The target is a zinc finger DNA binding protein from Mytilus.

Target sequence: MASQEQFDDLKTLIMGIDKKVTVFSTQLNKVERNLTSMINEVKADVNVLNVKYETSHKELKSLRNDFTELEEVFKGMDAQIQFIENDKLEKQKIELQKQIDDLKEQAVLLEKHDRKYNILIYGIDDTKKDENVYAITRKLFSEDMHIDERKANAIPIANAHRVPTHGKGPKPIIVRFLHFGDKQLIMSNAHNLKGKKIRILDDLPISMKEERYLLSHNAYKIRKRDKLQTRIRAKGAHMTLETRKNSSEEWSTWG

Starting nanobody, numbered sequentially along the chain: EVQLVESGGRLVRTGGSLRLSCAASGLPFSEYLFSWFRQAPGKEREVVADIVRSGSFTWHADFVKGRFTISRDNAKNTVYLQMNSLKPEDTAVYYCARVKYNDPPPQLHWGQGTQVTVSS

A model of the two together, with the target as the first chain:
């Protein structure tokens, strides 16, 4: 049969095609296994990255919380530092103020001691240029204050002069006695100047003169309202107001 | 020439507040004690408050205690009277005075006064 040769050629060709198909099928299976292996490696790597990501996320969240806690502690410490510094400054201010007050009081006491032997005489006209202040003072003691003329002229006066002042009126005369007893004698006779424009006062420190003036308002009210006798006396570096019902009673401190 | 010029007086309702000022010139302001006085119609002048040279001590009359406060500013040569909780009986002319306390009785140099009126 002429077709037998054609059949054998077709059979060979079909077997060749079948062999090629088998080779392609084997290669396709190899490619599939390789791709499956690569996909599994990528999945494993992704899982590792996900675990690392979650771990890092937890650590960042914990660190953020720790930072927030540290900020609160720092704010609390800053507030405590400010309180301690302010408390220390306030205590130092109080102590320094106490030292200032003590020094002021000591200065007033020293000034009072320095002025102890002095009197101030107000209301003597100073229009004459050739005035003898010593003679005027001794004449005041004898004529206006009724001290024996011989005694008044014998009183030792360490210094007498006019004192500069602001304001109207004659400049006051300051007189420094040599002996305190002579000052006491003059002051004990000051009542003889009642009704005259001339006045004799102790030479007090200015701060004590101010205290006396403030207390004089209370003294006036007590005399008017309560009908008590009043006096204002030096006690240390300060002035005190004293009251009594009458001259048979002892003085008591007011306020 | 010493001059004391009061200001700040006006009409105020009961319970109101007012601050008076006293500007001083022609004197060494820091060397003097200052006072506020008041004079109601038909009454004598009465002392309201005093302040010493340094401002460290003050005195206030009982009828204004807790309501009025005297102060001074030596840099501005000015004395103040802060008046709170005003009453109709506070109606008066208020005077600033410089006090010279060397002479008994103390010598006073007055300002012109400022009128304070407290309405019901």
């Amino acid at each position: 049969m002429a077709s037998q040769e054609q059949f054998d050629d077709l059979k060979t060709l079909i077997m060749g095609i079948d062999k090629k198909v088998t080779v392609f099928s084997t290669q396709l299976n190899k490619v599939e296994r390789n791709l499956t292996s690569m996909i599994n490696e990528v999945k494993a790597d992704v899982n590792v990255l996900n675990v690392k990501y979650e771990t890092s996320h937890k650590e960042l969240k914990s660190l953020r919380n720790d930072f927030t806690e540290l900020e609160e502690v720092f704010k609390g410490m800053d507030a405590q530092i400010q309180f301690i510094e302010n408390d220390k400054l306030e205590k130092q201010k109080i102590e320094l103020q106490k030292q200032i007050d003590d020094l002021k009081e000591q200065a007033v006491l020293l000034e009072k001691h320095d002025r102890k032997y002095n009197i101030l005489i107000y209301g003597i006209d100073d229009t004459k240029k050739d005035e003898n202040v010593y003679a005027i003072t001794r004449k005041l003691f004898s004529e206006d204050m009724h001290i024996d003329e011989r005694k008044a002229n014998a009183i030792p006066i360490a210094n007498a002069h006019r004192v500069p002042t602001h304001g109207k009126g004659p400049k006051p005369i300051i007189v420094r006695f040599l002996h305190f007893g002579d000052k006491q004698l003059i002051m004990s006779n000051a009542h003889n100047l009642k009704g005259k424009k001339i006045r004799i006062l102790d030479d007090l420190p200015i701060s004590m003169k101010e205290e006396r003036y403030l207390l004089s308002h209370n003294a006036y009210k007590i005399r008017k309202r309560d009908k008590l006798q009043t006096r204002i006396r030096a006690k240390g570096a300060h002035m005190t107001l004293e009251t009594r019902k009458n001259s048979s009673e002892e003085w008591s401190t007011w306020g | 020439e010493v001059q004391l010029v009061e200001s700040g007086g006006r009409l105020v309702r009961t319970g109101g507040s007012l601050r008076l000022s006293c500007a001083a010139s022609g004197l060494p302001f820091s060397e003097y004690l200052f006072s506020w006085f008041r004079q109601a119609p038909g009454k004598e002048r009465e002392v309201v408050a005093d302040i010493v040279r340094s401002g460290s001590f003050t005195w206030h009359a009982d009828f204004v205690k807790g309501r009025f406060t005297i102060s001074r500013d030596n840099a501005k040569n000015t004395v103040y009277l802060q008046m709170n909780s005003l009453k109709p009986e506070d109606t008066a002319v208020y005077y600033c005075a410089r006090v010279k306390y060397n002479d008994p009785p103390p010598q006073l140099h007055w300002g012109q006064g400022t009128q304070v009126t407290v309405s019901s």

Every structure and binding effect described here is computed rather than measured.

Round 1 makes D50G in the binder's CDR2, and predicted binding drops sharply. The aspartate lies against target helix residues Y213, L214 and H217 and hydrogen-bonds to the histidine. Glycine has no side chain to do either job, which may be why the variant cannot be placed reliably on the target. The starting design remains the parent sequence, the best so far, on which each round builds.

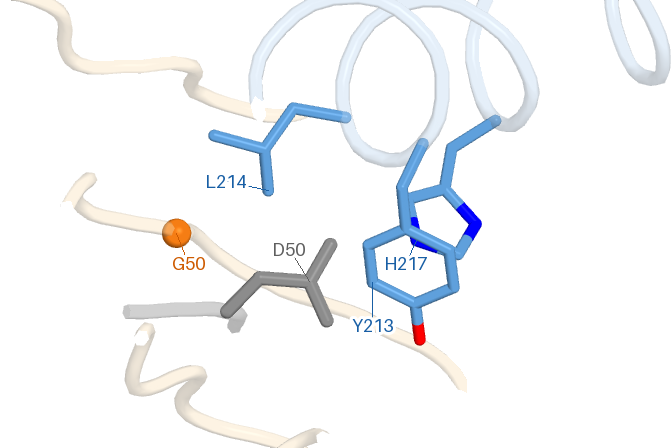
Binder mutation D50G, with the old residue in gray, the new one in orange and target Y213, L214 and H217 in blue. Throughout, dashed lines are the polar contacts of just the one model drawn; the text follows the consensus of the predictions, so the two can differ.

In round 2, the CDR1 variant L33I is essentially unchanged in predicted binding. Isoleucine meets target E210 and Y213 just as leucine does, suggesting that either aliphatic shape fits. The parent sequence keeps L33.

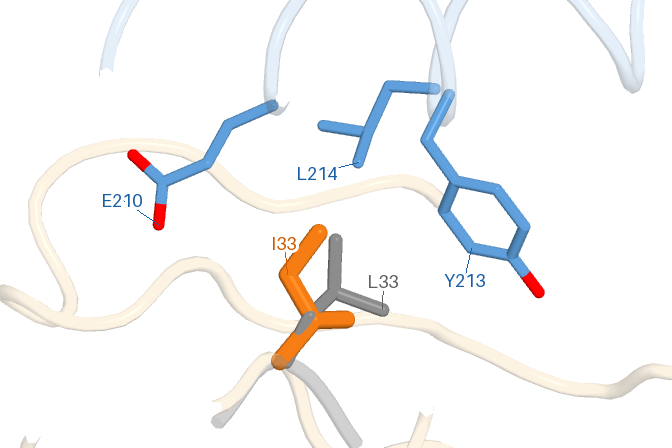
L33I beside target E210, Y213 and L214.

Round 3 pairs P104F with P106G in CDR3, and the variant ranks far below the parent sequence for predicted binding. Binder P104 normally rests on target strand residues R199 and L201, and P106 on target Y213, but the variant has no dependable pose. Prolines restrict the backbone, so the loop may lose its shape, although neither mutation can be blamed alone.

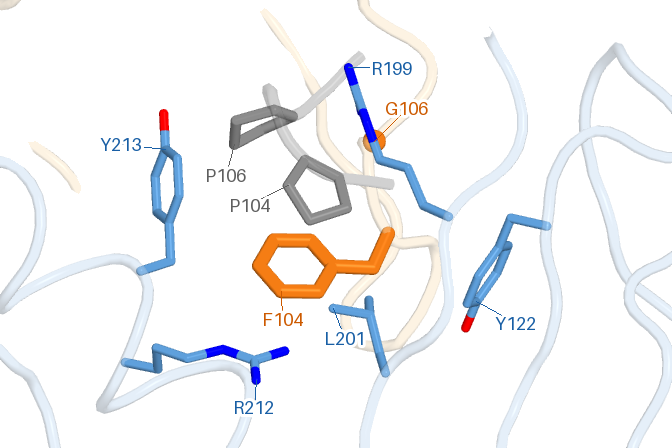
P104F and P106G overlaid on the parent pose, near target R199, L201 and Y213.

Round 4 tries D50L, and the expected effect on affinity is strongly detrimental. Leucine is roughly the size of aspartate but cannot make its hydrogen bond to target H217, and no convincing complex emerges. Filling the space is apparently not enough.

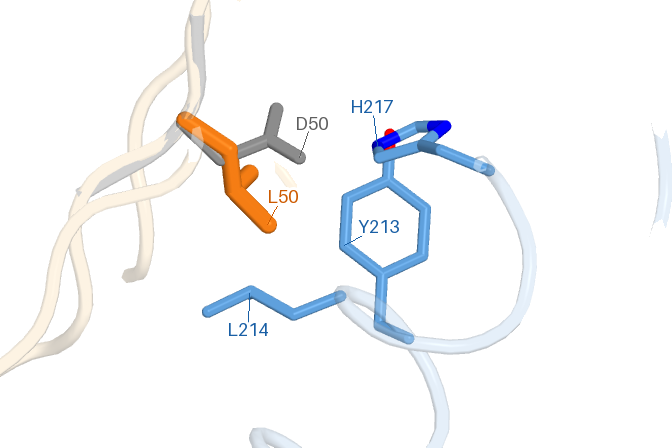
D50L overlaid on the parent pose, with target Y213, L214 and H217.

Introducing L33R and T58Y in round 5 is predicted to lower binding greatly. Binder L33 sits against target E210 and Y213, while T58 in CDR2 only grazes target L214. Either larger replacement could crowd the helix, but the variant's placement is too uncertain to say.

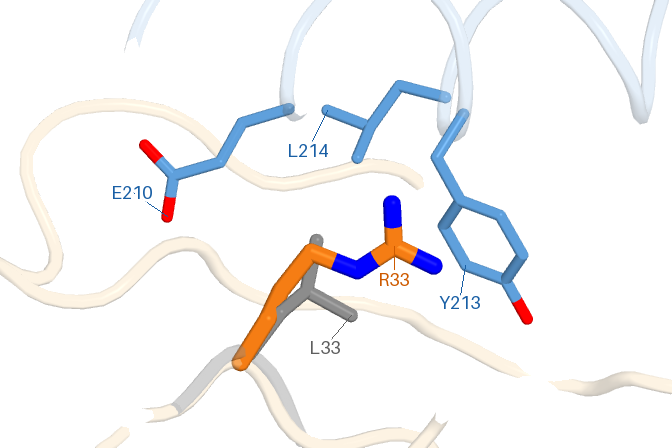
L33R overlaid on the parent pose, with target E210, Y213 and L214.

Given the CDR3 mutations V99F and P105Y in round 6, modelled binding falls steeply. Binder V99 leans on target Y213, and P105 brushes target R199. With two aromatic rings in their place, no trustworthy pose is found, perhaps because the loop cannot accommodate the bulk.

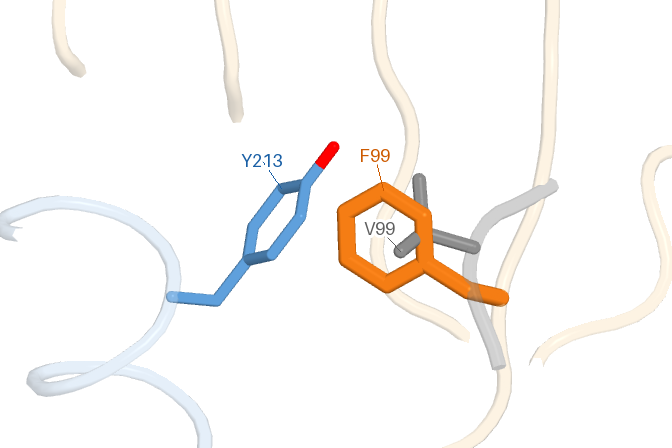
V99F overlaid on the parent pose, beside target Y213.

In round 7, the L108I variant is about unchanged in computed binding. This CDR3 leucine only skims target Y213, and isoleucine makes no lasting contact, so there seems little to gain or lose. The mutation is not kept.

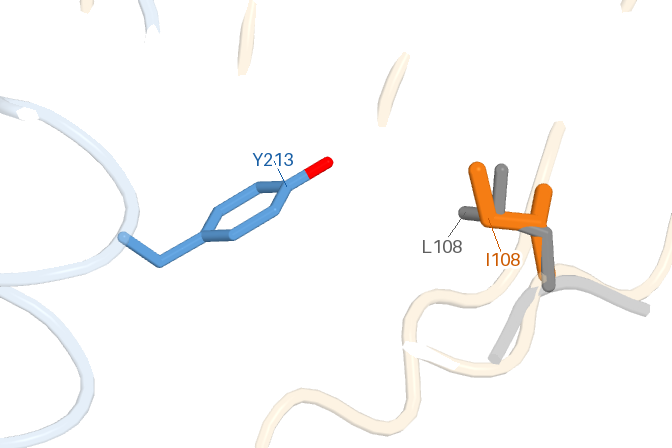
L108I near target Y213.

Round 8 combines V52Y and R53T in CDR2, and the variant ranks far lower than the parent sequence for predicted binding. Binder V52 contacts target E210 and L214. Binder R53 lies against target I206 and holds E210 through a salt bridge and a backbone hydrogen bond. The variant has no settled pose, and the lost charge, the added bulk or both could be responsible.

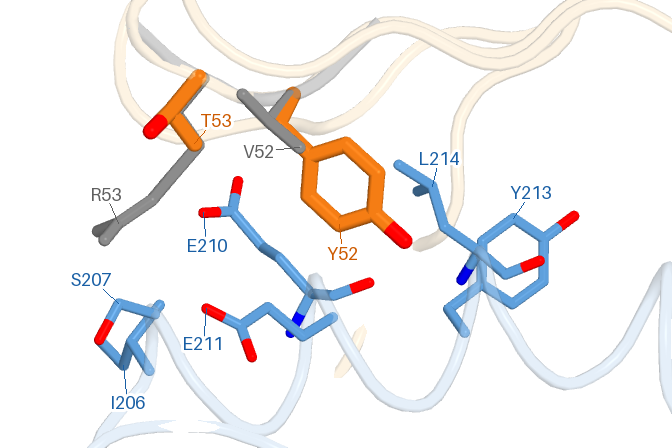
V52Y and R53T overlaid on the parent pose, near target I206, E210 and L214.

Round 9 makes R98T in CDR3, with a strongly detrimental predicted effect on affinity. Binder R98 has no stable contact with the target, yet the variant cannot be positioned with confidence. The contacts do not explain this, though the arginine might support the loop's own structure.

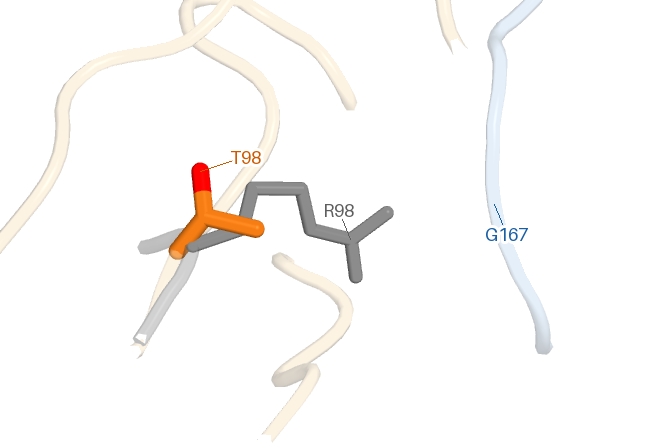
R98T overlaid on the parent pose, with target G167.

Introducing Y101V in round 10 is predicted to raise binding greatly. The CDR3 tyrosine touches target I206, K209, E210 and Y213. Valine keeps all but E210, and binder D103 loosens its contact with target Y122. Contacts alone do not explain the gain, but a compact hydrophobic side chain may sit against the helix more comfortably than a large ring. Y101V joins the parent sequence.

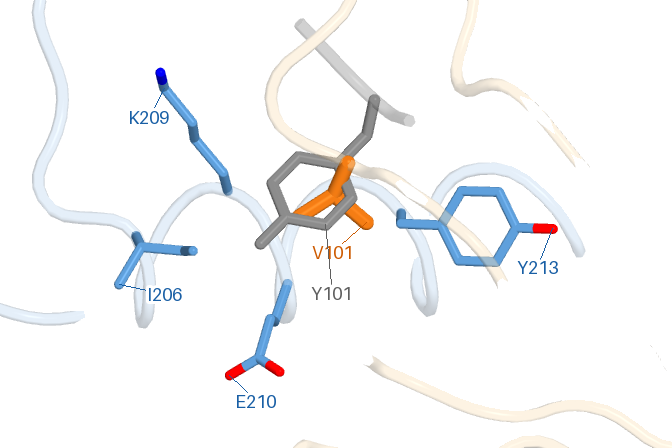
Y101V among target I206, K209, E210 and Y213.

With W59L in round 11, predicted binding drops far below that of the new parent sequence. The CDR2 tryptophan covers target L214 and H217 and hydrogen-bonds to N218, whereas leucine meets target L214 and L215 in a shifted pose. Binder L33 trades target Y213 for L214, and binder F57 reaches target E211 and L215. Target H217 loses both its contact with binder V47 and its hydrogen bond to binder D50, which plausibly accounts for the cost.

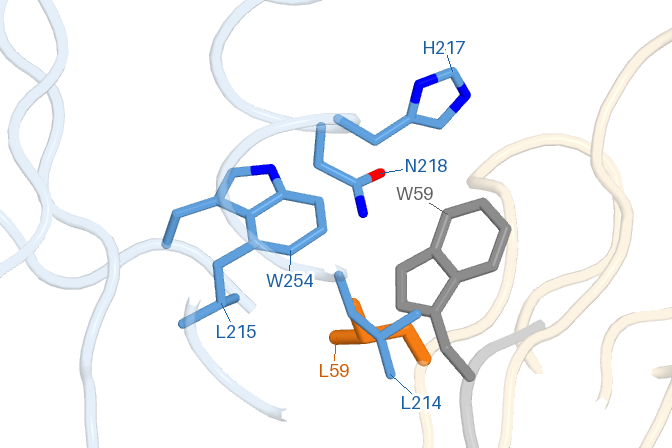
W59L with target L214, L215, H217 and N218.

In round 12, the variant carrying V52T and Q107Y is roughly unchanged in modelled binding. Threonine, shaped much like valine, preserves the contacts with target E210 and L214. In CDR3, Q107 grazes target loop residues G167 and K168, while tyrosine settles against G167. Binder V101 also reaches target E210, and binder D103 hydrogen-bonds to target T165 and the G167 backbone. Extra contacts need not improve a design, and neither mutation is retained.

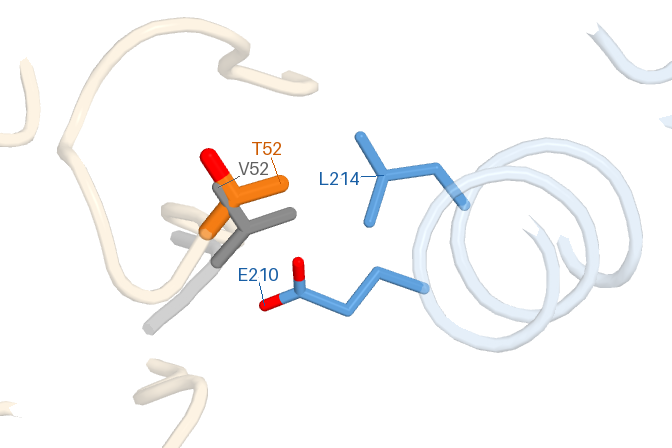
V52T beside target E210 and L214.

Round 13 tests D103Y, which ranks about equally with the parent sequence for predicted binding. The aspartate makes only glancing contact with target Y122, T165 and G167, while tyrosine lies against target L120, V163 and T165. Binder V101 gains target E210, and binder N102 forms a backbone hydrogen bond with target K209. These additions bring no clear advantage, so the parent sequence stands.

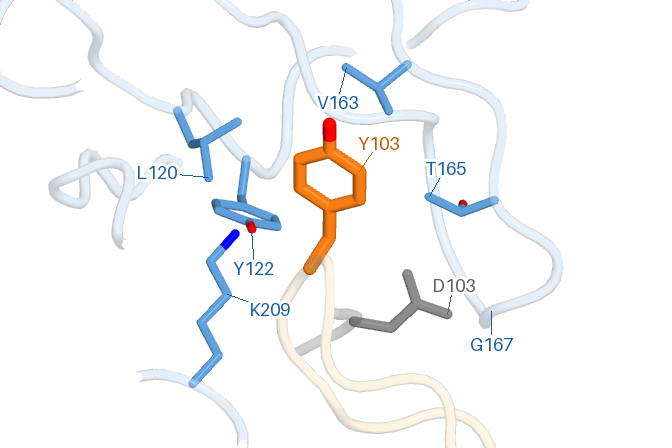
D103Y near target L120, Y122, V163, T165 and G167.

Round 14 makes W59T, and little effect on affinity is expected. Of the tryptophan's partners, threonine keeps only target L214. Binder E46 replaces D62 in a salt bridge to target K221, and binder F57 gains target E211 and L215, while binder R53 and N102 lose backbone hydrogen bonds to target E210 and Y122, respectively. Unlike leucine, threonine leaves the bond between binder D50 and target H217 intact, which may be why it is tolerated. W59 stays.

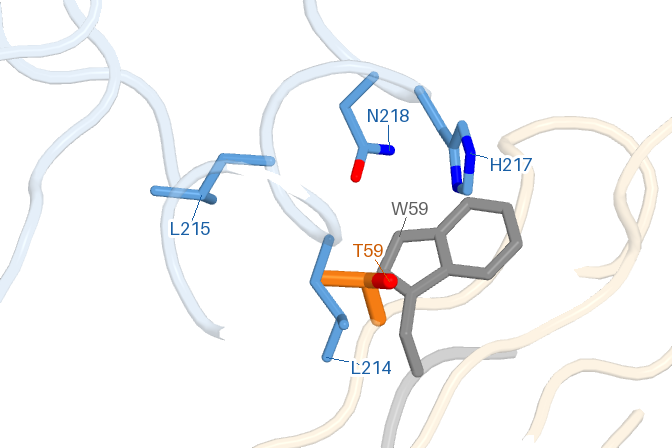
W59T with target L214, L215, H217 and N218.

Introducing F57K in round 15 is expected to raise binding. The CDR2 phenylalanine hardly reaches target L214, whereas lysine runs alongside target E211 and forms a salt bridge with it. A positive charge probably suits this acidic stretch of the helix. F57K joins Y101V in the parent sequence.

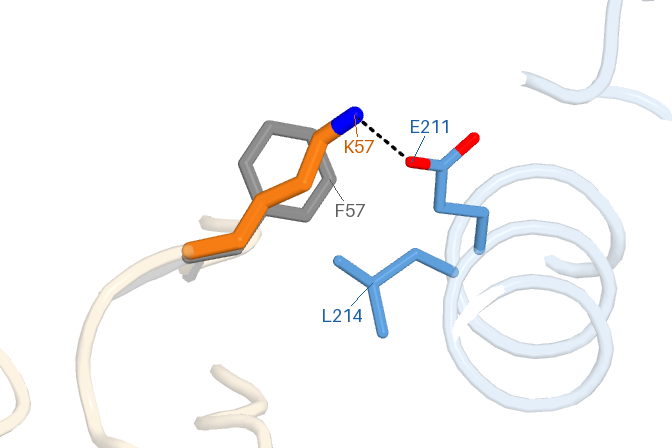
F57K beside target E211 and L214.

Given D50N in round 16, computed binding falls sharply. The aspartate contacts target Y213 and L214 and hydrogen-bonds to H217, but asparagine bonds to Q80, elsewhere on the target. Binder K57 no longer rests on target E211, and binder N102 loses its hydrogen bond to target K209. Since glycine, leucine and even the similarly shaped amide all fare badly, the carboxylate itself appears to matter.

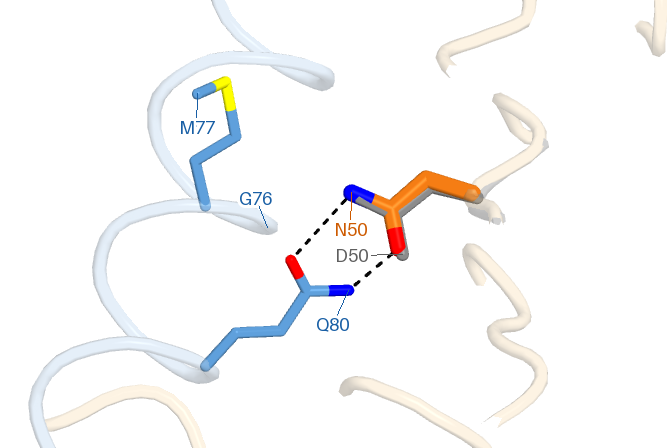
D50N with the parent binder overlaid on the new pose, near target G76, M77 and Q80.

In round 17, the variant with K100D and D103Y in CDR3 is improved in predicted binding. Binder position 100 only brushes target G167, before and after. Where D103 skims target Y122, tyrosine lies against Y122, T165 and G167 and hydrogen-bonds to T165. Binder Q107 also closes on target G167 and K168, hydrogen-bonding to the K168 backbone. A closer fit to this target loop may explain the gain, but neither mutation earns sole credit: D103Y alone is neutral in an earlier parent sequence, and K100D is untested alone. Both are kept.

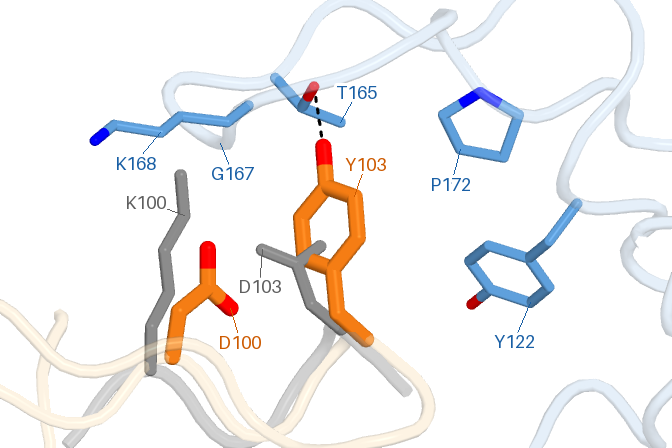
K100D and D103Y with target Y122, T165, G167, K168 and P172.

The best design overall carries F57K, K100D, Y101V and D103Y, and it ranks far above the start for predicted binding, with a confidently modelled interface.

Final sequence: EVQLVESGGRLVRTGGSLRLSCAASGLPFSEYLFSWFRQAPGKEREVVADIVRSGSKTWHADFVKGRFTISRDNAKNTVYLQMNSLKPEDTAVYYCARVDVNYPPPQLHWGQGTQVTVSS

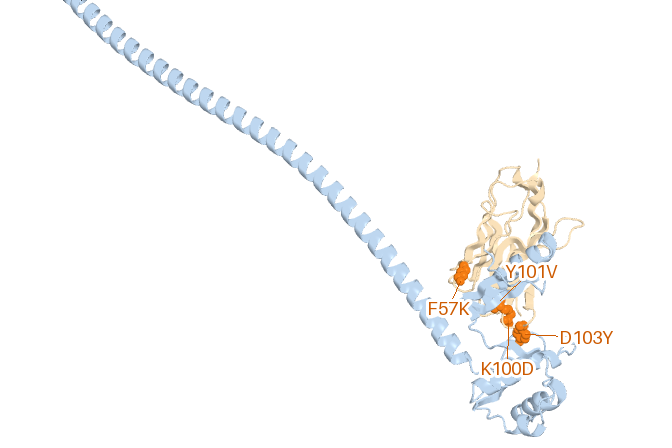
The whole final complex, with the target pale blue, the binder pale orange and the side chains that differ from the start as orange spheres.

The predictions favor a binder that covers the target helix from I206 to K221. On the binder, they call for aspartate at 50 to engage target H217, lysine at 57 to pair with target E211, and a compact valine rather than tyrosine at 101. The best design also keeps binder R53 paired with target E210, and modest aliphatic side chains at 33, 52 and 99 around target Y213 and L214. Binder position 59 accepts tryptophan or threonine. Beyond the helix, binder P104 meets the target strands, and Y103 and Q107, in the company of D100, engage the target loop from T165 to K168.

The predictions argue against replacing binder D50, placing leucine at 59, or exchanging R98 for threonine. On the evidence of paired mutations only, they also discourage removing the CDR3 prolines or R53, and adding bulk at binder positions 33, 52, 58 or 99.